# Fitting an antibody Fv to a mixed polar and nonpolar surface of MraZ

This site on MraZ, a transcriptional regulator from Frankia alni, posed a problem of mixed chemistry. Nonpolar helical side chains lay beside a strand bearing two adjacent aspartates, with arginines and a lysine nearby. An antibody Fv had to cover the nonpolar surface while accommodating charges of both signs.

Target sequence: MFLGSHTPRLDDKGRLTLPAKFRDELEGGLVITKGQERCLYVFPMAEFTRISESLRTAPVTAKALRDYSRVFFSSAADDAPDRQGRITIPAPLRTYAGLTRDCVVNGANTRVEIWDAQRWQAYLESQEESFAELSEEVLPGVI

Starting Fv: VH: QVQLVQSGAEVKKPGASVKVSCKAFGYTFTTHSIHWVRQAPGQGLEWVGWIFPLVGTTNYAQKFQGRVTMTRDTSISTAYMELSRLRSDDTAVYYCARRNRISRALDIWGQGTMVTVSS VL: DIQMTQSPSSVSASVGDRVTIACRASESIDFTLNWYQQRPGKAPQLLIYAADTLQSGVPSRFSGSGSGTDFTLTINSLQPEDFATYYCQQSEIYTSTFGGGTKLEIK

Backbone model:
Amino acid sequence: MFLGSHTPRLDDKGRLTLPAKFRDELEGGLVITKGQERCLYVFPMAEFTRISESLRTAPVTAKALRDYSRVFFSSAADDAPDRQGRITIPAPLRTYAGLTRDCVVNGANTRVEIWDAQRWQAYLESQEESFAELSEEVLPGVI
Amino acid sequence: QVQLVQSGAEVKKPGASVKVSCKAFGYTFTTHSIHWVRQAPGQGLEWVGWIFPLVGTTNYAQKFQGRVTMTRDTSISTAYMELSRLRSDDTAVYYCARRNRISRALDIWGQGTMVTVSS
Amino acid sequence: DIQMTQSPSSVSASVGDRVTIACRASESIDFTLNWYQQRPGKAPQLLIYAADTLQSGVPSRFSGSGSGTDFTLTINSLQPEDFATYYCQQSEIYTSTFGGGTKLEIK
Repeated sequence: MFLGSHTPRLDDKGRLTLPAKFRDELEGGLVITKGQERCLYVFPMAEFTRISESLRTAPVTAKALRDYSRVFFSSAADDAPDRQGRITIPAPLRTYAGLTRDCVVNGANTRVEIWDAQRWQAYLESQEESFAELSEEVLPGVI
Repeated sequence: QVQLVQSGAEVKKPGASVKVSCKAFGYTFTTHSIHWVRQAPGQGLEWVGWIFPLVGTTNYAQKFQGRVTMTRDTSISTAYMELSRLRSDDTAVYYCARRNRISRALDIWGQGTMVTVSS
Repeated sequence: DIQMTQSPSSVSASVGDRVTIACRASESIDFTLNWYQQRPGKAPQLLIYAADTLQSGVPSRFSGSGSGTDFTLTINSLQPEDFATYYCQQSEIYTSTFGGGTKLEIK
């Protein structure tokens, strides 16, 4: 389970140091891929395997689900943190997410998310109105 | 034991295509990238590209873009490399190798497949 | 692409000698360098990863050192079975490049 927010810096080789508490669940293998909001998703290998099996068996009658699966799977690559706890973010993924030097690394329960810091702030700002108006139907019994 | 077993030697004419197979044993095939590396007679090792078998993501060396296609069949734990529009300088031994995720090194190699391109 | 330059291209040495092989990257690769041994007619085998870490089963006479751009493979007390070609490799998750190789021959 990944929780919390951290503000690492991307080095000139596209590497980020992961928070120490995220490394234990990722040291056995990870998958990095594109996220829906122009961010990156990082999954433990076991979690990504479970997701890929779930999507393989899901009905693919909706265009949105087919488009999501194509983007999500076509960019996935396996890795692990190096001996200094860094992950390497390939240039195509840095471009997709608009990453600059200042990044945000968020725990999102079953995955880690990597955002450009400015894009993250803009995303939060755009979502605060929606979050304040969320109904029980979206988050029933959770909060 | 963990091993990679490749298909047998091939002789091809210029302009043809070749497809080499690499069958994995003794580990979870889908969760490790498979790299392809070639070696012309008397020459060094040359990286061709890799495939991540779980989802089929590939990356190719620029030299091979447009001529190489890497695929896999997860039901038989087998990776494939196809090289098209063959030339005489494509004559080489073609290796598959498993990438260890932690070391980022090629820790398990296939025995190699000799591909000879001659008129 | 990162270019890897290996030197020397060949070396002749006697059993018991100390041999040093150099590898240089065109830009800093930190510690992402591996060494392989290839005996005649065989597939390459991993010797050293992360610049200085011996693969399981590799004799302690092999050692690696270096970081950034300059790396060294050292063989102490050369044995008859060490006659092979040695390759360095930079490796990242998306790309890889091999050095040109160093052929080690017995005098």

All structures and effects on binding described here were computed, with each outcome judged from a predicted interface and none measured. Residues are numbered sequentially along each chain, not by an antibody scheme.

At the start, heavy-chain Phe52, Leu54 and Val55 in CDR-H2 covered the target's nonpolar patch. Heavy-chain Arg99, Arg101 and Arg104 in CDR-H3 gathered around target Asp78 and Asp79, while light-chain Asp30 paired with target Arg15 and Arg86. Each candidate was made from the best design so far, called the working design, and compared with it.

## Heavy-chain T57S + light-chain E92L

Heavy-chain Thr57 in CDR-H2 hydrogen-bonded to the backbone of target Phe73 and Ala76, while light-chain Glu92 in CDR-L3 had no persistent contact. With serine and leucine in their places, computed binding went up, and this candidate became the working design.

The serine kept the bond to target Ala76 and lay against Ser74, and the leucine found no steady partner. A smaller hydroxyl side chain may have fitted better, or removing the charge may have helped; neither substitution was tested alone.

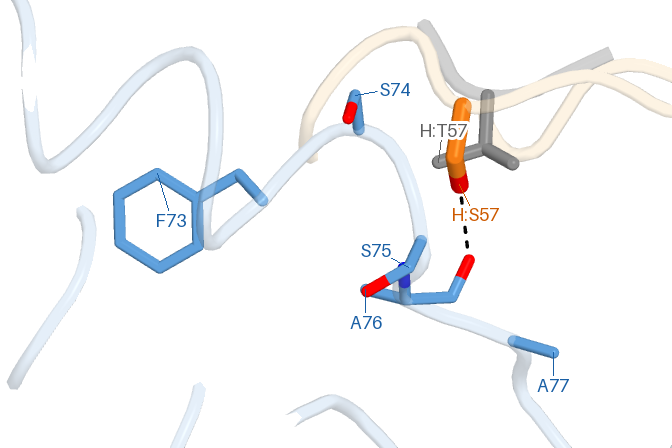
Heavy-chain T57S beside target Phe73 through Ala77, with the old side chain gray, the new one orange and target residues blue. The close-ups each come from a single predicted structure, whose polar contacts are dashed; a bond that most other predictions lack is treated as absent in the text.

## Heavy-chain R104F

Heavy-chain Arg104 in CDR-H3 formed a salt bridge with target Asp79. Phenylalanine sent computed binding down sharply, so the arginine stayed.

The Fv could no longer be placed reliably on the target. An aromatic ring offers a carboxylate neither positive charge nor a good hydrogen-bond donor, which suggests that this ion pair helped anchor the complex.

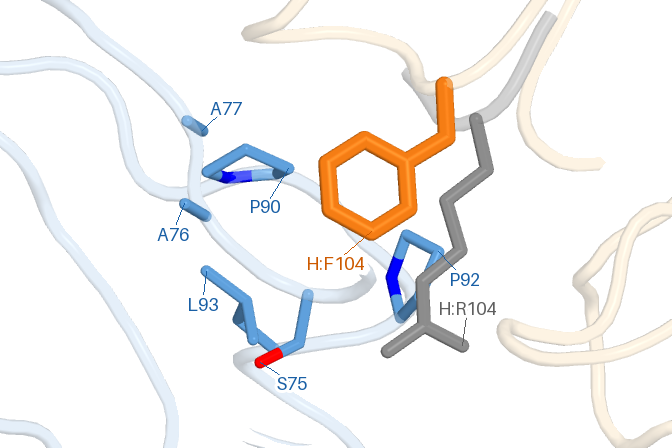
Heavy-chain R104F near target Ala76, Ala77 and Pro90, with the earlier binder overlaid on the new pose.

## Heavy-chain L54H + light-chain D52Q

Heavy-chain Leu54 rested on target Phe48 and Thr49, its backbone hydrogen-bonded to Arg56. Light-chain Asp52 in CDR-L2 only grazed target Arg83. Computed binding went far down with histidine and glutamine, and both were discarded.

No dependable pose emerged. Polar histidine may have suited the nonpolar patch poorly, although the light-chain substitution could also have been responsible.

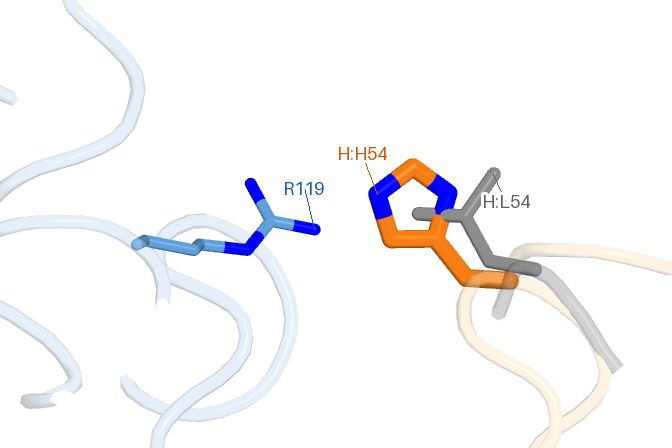
Heavy-chain L54H and target Arg119, with the earlier binder overlaid on the new pose.

## Heavy-chain L54W + S57N

This candidate replaced heavy-chain Leu54, on target Phe48 and Thr49, with tryptophan, and heavy-chain Ser57, against target Ser74 and Ala76, with asparagine. The pair drove computed binding steeply down and was dropped.

The predicted placement was too uncertain for new contacts to be read. Both side chains had grown, so crowding between CDR-H2 and the target was a plausible cause.

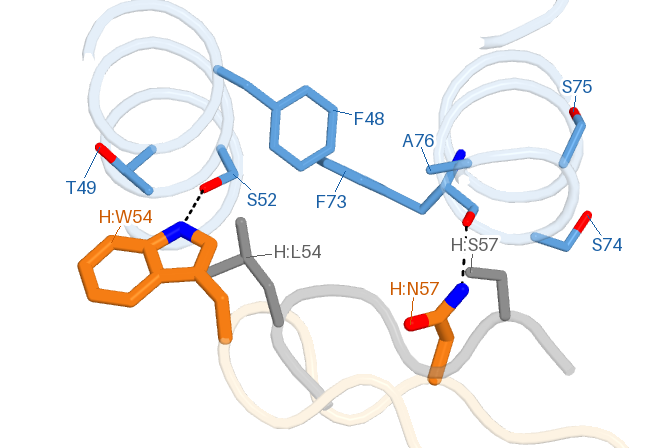
Heavy-chain L54W + S57N with target Phe48, Thr49, Ser52 and Phe73 through Ala76.

## Heavy-chain S57V + I102G

Heavy-chain Ser57 hydrogen-bonded to the backbone of target Ala76, whereas heavy-chain Ile102 in CDR-H3 had no regular partner. When they became valine and glycine, computed binding went down by a wide margin, leaving the working design unchanged.

The complex lacked a well-defined arrangement. Valine has no hydroxyl, unlike serine and threonine, and glycine can loosen a loop; either might explain the loss.

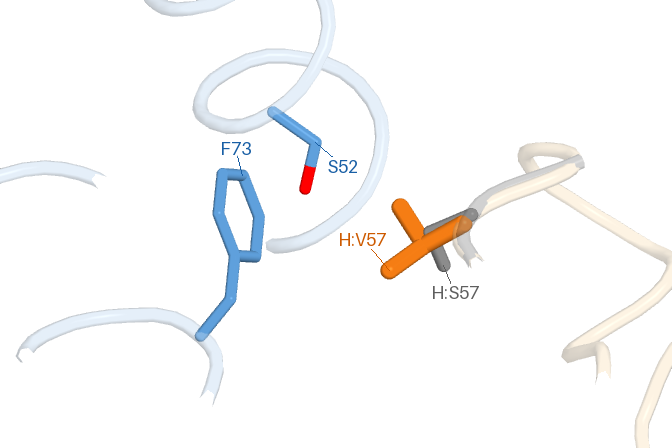
Heavy-chain S57V near target Ser52 and Phe73, with the earlier binder overlaid on the new pose.

## Heavy-chain T31R + light-chain D52Q

Heavy-chain Thr31 in CDR-H1 lay against target Met45, and light-chain Asp52 brushed target Arg83. Arginine and glutamine took computed binding far down, and neither was kept.

The modelled orientation was unreliable. A long, charged side chain may have been unsuitable beside methionine. However, D52Q had now appeared in two large losses, so its slight contact did not clear it of blame.

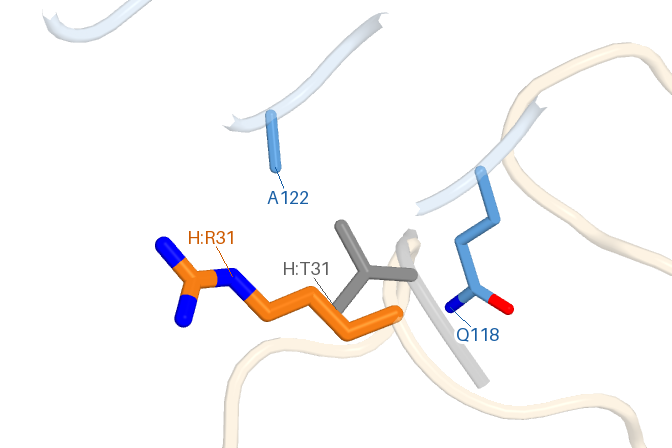
Heavy-chain T31R near target Gln118 and Ala122, with the earlier binder overlaid on the new pose.

## Light-chain F31L + T53E

Light-chain Phe31 in CDR-L1 leaned on target Arg83, while light-chain Thr53 in CDR-L2 made no lasting contact. With leucine and glutamate, computed binding probably went down, and the working design was retained.

The leucine only skimmed target Lys13 and Arg15, and the glutamate had no steady partner. Among other shifts, light-chain Asp30 lost its salt bridge to target Arg15. An aromatic face can stack against arginine, an interaction that leucine may have failed to replace.

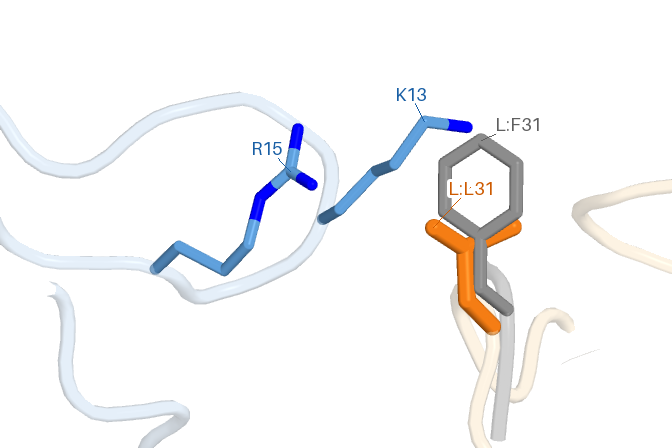
Light-chain F31L near target Lys13 and Arg15, with the earlier binder overlaid on the new pose.

## Heavy-chain W50V + R101W

Heavy-chain Trp50 in CDR-H2 covered target Ala77. Heavy-chain Arg101 touched target Met45 and hydrogen-bonded to the backbone of Gly28. Computed binding went down heavily with valine and tryptophan, and the candidate was set aside.

There was no trustworthy pose to inspect. Valine could have left a cavity, or the rigid new indole could have fitted badly near the target's aspartates.

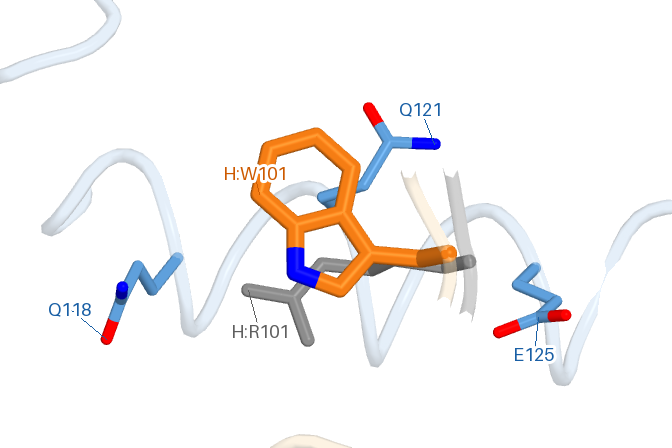
Heavy-chain R101W near target Gln118, Gln121 and Glu125, with the earlier binder overlaid on the new pose.

## Heavy-chain S33Y + light-chain Y94I

Heavy-chain Ser33 in CDR-H1 lightly touched target Asp78, and light-chain Tyr94 in CDR-L3 sat against target Ala77 and Pro90. Substituting tyrosine and isoleucine brought computed binding down sharply, so both original residues remained.

The binding geometry became uncertain. A bulky ring may have overfilled the serine's space, and branched isoleucine may have been a poor substitute for a flat aromatic surface.

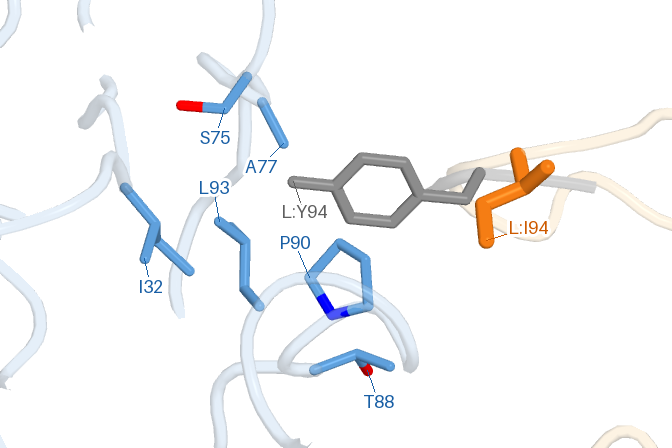
Light-chain Y94I among target Ala77, Thr88, Pro90 and Leu93.

## Light-chain T95P

Light-chain Thr95 in CDR-L3 had no sustained contact with the target. Proline moved computed binding up and was carried forward.

The proline made no steady contact either, and neighbouring light-chain Tyr94 lost its packing against target Pro90, so the contacts did not explain the gain. Proline is common here in kappa light chains and may have steadied the loop by restricting its backbone.

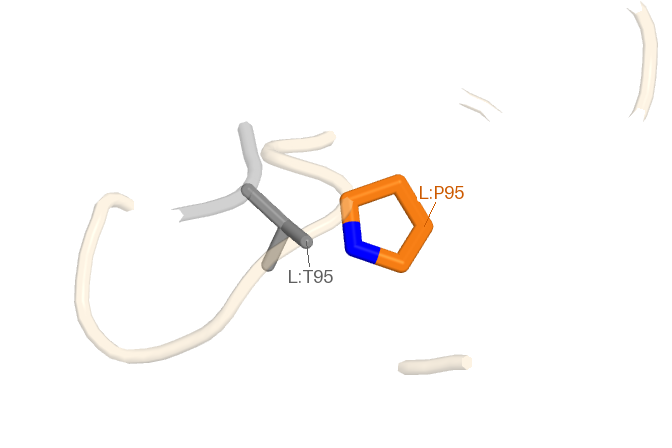
Light-chain T95P, with no target residue close enough to be drawn.

## Heavy-chain H32W + light-chain L92N

Heavy-chain His32 in CDR-H1 just reached target Asp78, and light-chain Leu92 by now lay against target Lys13 and Arg15. Computed binding went up with tryptophan and asparagine, and both entered the working design.

The tryptophan's contact remained marginal, whereas the asparagine hydrogen-bonded to target Arg15. Heavy-chain Arg101 also gained a salt bridge to target Asp78, and heavy-chain Ile102 met target Gly28. The amide may have suited its basic neighbours, and the indole may have repositioned CDR-H3, but their contributions could not be separated.

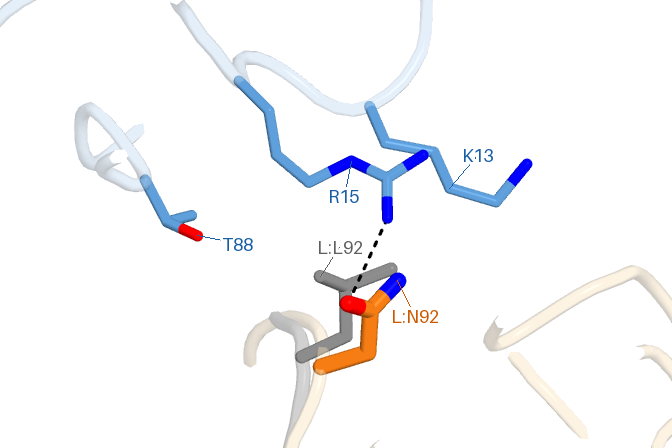
Light-chain L92N with target Lys13, Arg15 and Thr88.

## Heavy-chain R99N

Heavy-chain Arg99 hydrogen-bonded to the backbone of target Asp78 and formed a salt bridge with Asp79. Asparagine left computed binding about level and was not adopted.

The shorter side chain made no steady contact. Heavy-chain Arg101 and Arg104 may have supplied enough positive charge for the acidic strand without it.

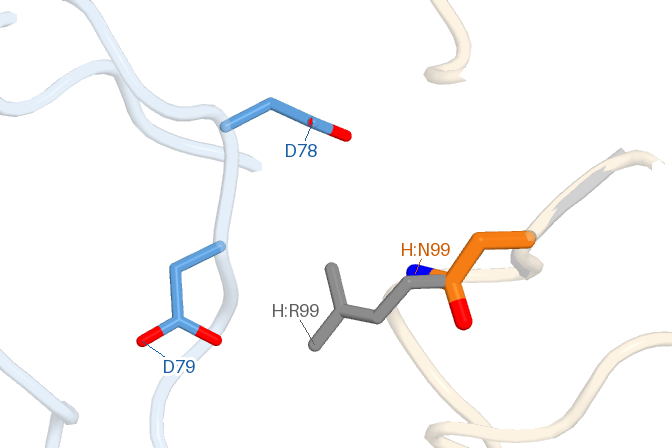
Heavy-chain R99N with target Asp78 and Asp79.

## Heavy-chain R101H

Heavy-chain Arg101 paired with target Asp78, hydrogen-bonded to the Gly28 backbone and lay along Gly29, Asp79 and Ala80. Computed binding hardly moved with histidine, and the working design kept arginine.

The histidine hydrogen-bonded to target Asp78 and contacted both aspartates, while several light-chain contacts shifted. A compact polar donor therefore seemed sufficient here.

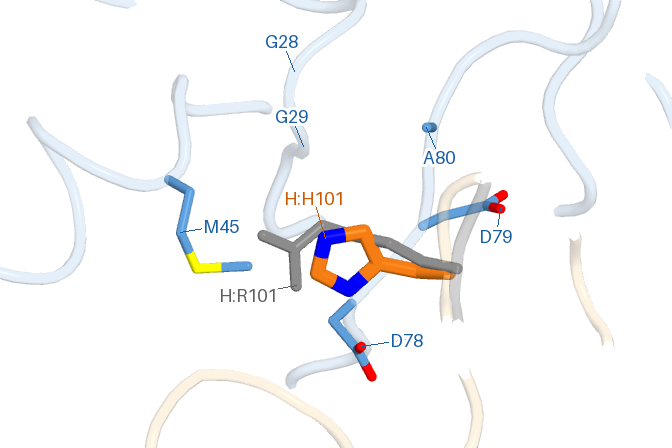
Heavy-chain R101H with target Gly28, Gly29, Met45 and Asp78 through Ala80.

## Heavy-chain T31Y

Heavy-chain Thr31 still rested on target Met45. Its replacement by tyrosine made no appreciable difference to computed binding, so threonine stayed.

The ring reached target Thr49, while heavy-chain Leu54 lost that contact and heavy-chain Ser33 and Arg101 lost hydrogen bonds. The position apparently had room for bulk, but gains and losses may have cancelled.

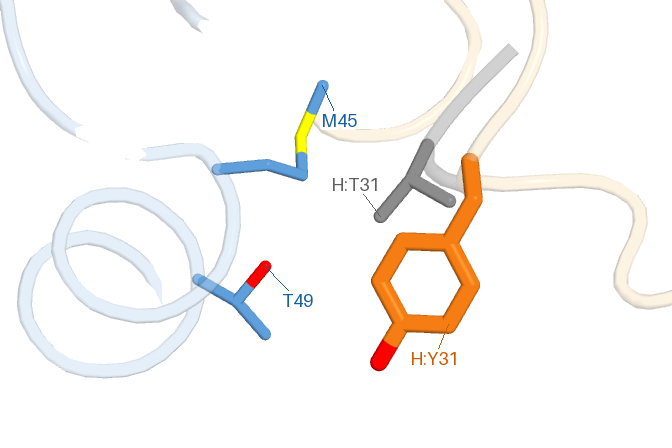
Heavy-chain T31Y with target Met45 and Thr49.

## Heavy-chain R99K

Lysine was tried in place of heavy-chain Arg99, which engaged target Asp78 and Asp79. Computed binding held roughly steady, and the substitution was not kept.

Despite retaining the charge, lysine had no persistent partner, and heavy-chain Ser33 lost its hydrogen bond to target Asp78. Together with R99N, this suggested that the arginine's contacts were dispensable in this design.

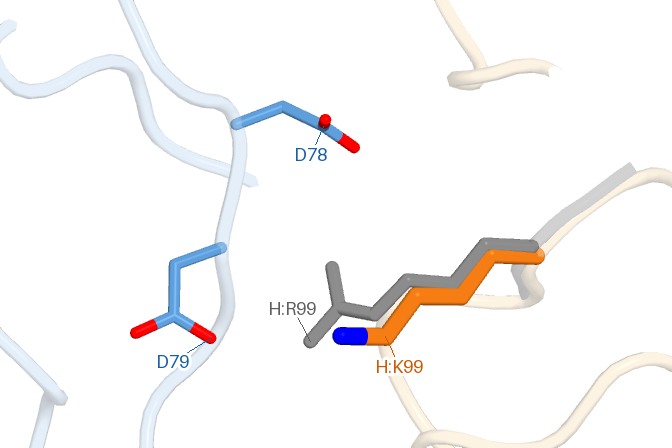
Heavy-chain R99K with target Asp78 and Asp79.

## Heavy-chain L54I

Heavy-chain Leu54 sat against target Phe48 and Thr49. With isoleucine, computed binding was essentially unchanged, and leucine was retained.

Isoleucine preserved both contacts and added target Ser52. Similar size and nonpolar character probably made the two interchangeable.

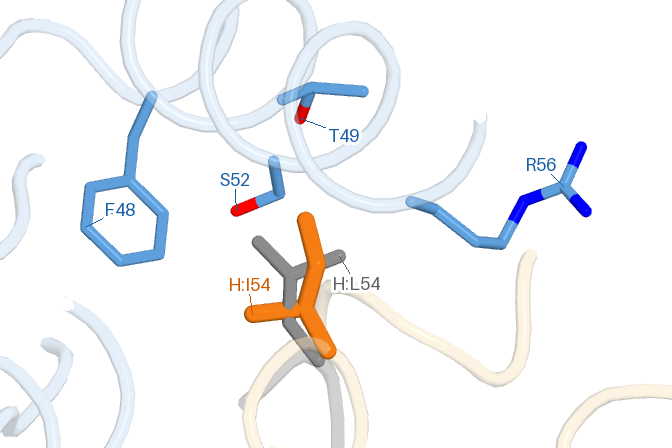
Heavy-chain L54I with target Phe48, Thr49, Ser52 and Arg56.

## The final design and the site's preferences

The best design overall was the candidate that introduced heavy-chain H32W + light-chain L92N. Relative to the start, it carried heavy-chain H32W + T57S and light-chain E92N + T95P. Its computed binding was far higher, and its interface was predicted with confidence.

Final Fv: VH: QVQLVQSGAEVKKPGASVKVSCKAFGYTFTTWSIHWVRQAPGQGLEWVGWIFPLVGSTNYAQKFQGRVTMTRDTSISTAYMELSRLRSDDTAVYYCARRNRISRALDIWGQGTMVTVSS VL: DIQMTQSPSSVSASVGDRVTIACRASESIDFTLNWYQQRPGKAPQLLIYAADTLQSGVPSRFSGSGSGTDFTLTINSLQPEDFATYYCQQSNIYPSTFGGGTKLEIK

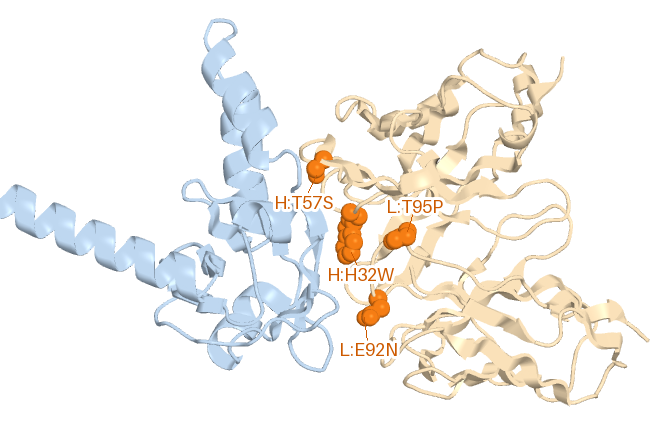
The final complex, with the target pale blue, the binder pale orange and side chains that differ from the start as orange spheres.

Over the target's Val31, Met45, Phe48 and Phe73, the predictions favored a nonpolar cover from heavy-chain Phe52, Val55 and a medium aliphatic residue at 54. Beside it, they favored a small hydroxyl side chain at heavy-chain 57, bonded to the target backbone. At the acidic strand, heavy-chain Arg104 had the clearest support, whereas heavy-chain 101 accepted histidine and 99 accepted asparagine or lysine. Toward the target's basic residues, the favored light chain presented acidic Glu27 and Asp30, aromatic Phe31 and polar Asn92, with Pro95 perhaps shaping CDR-L3.

The predictions argued most directly against phenylalanine at heavy-chain 104. Less certainly, because these substitutions came in pairs, they disfavored heavy-chain histidine or tryptophan at 54, asparagine or valine at 57, arginine at 31, tyrosine at 33, tryptophan at 101 and glycine at 102. The same caution applied to giving up heavy-chain Trp50 or light-chain Asp52 and Tyr94.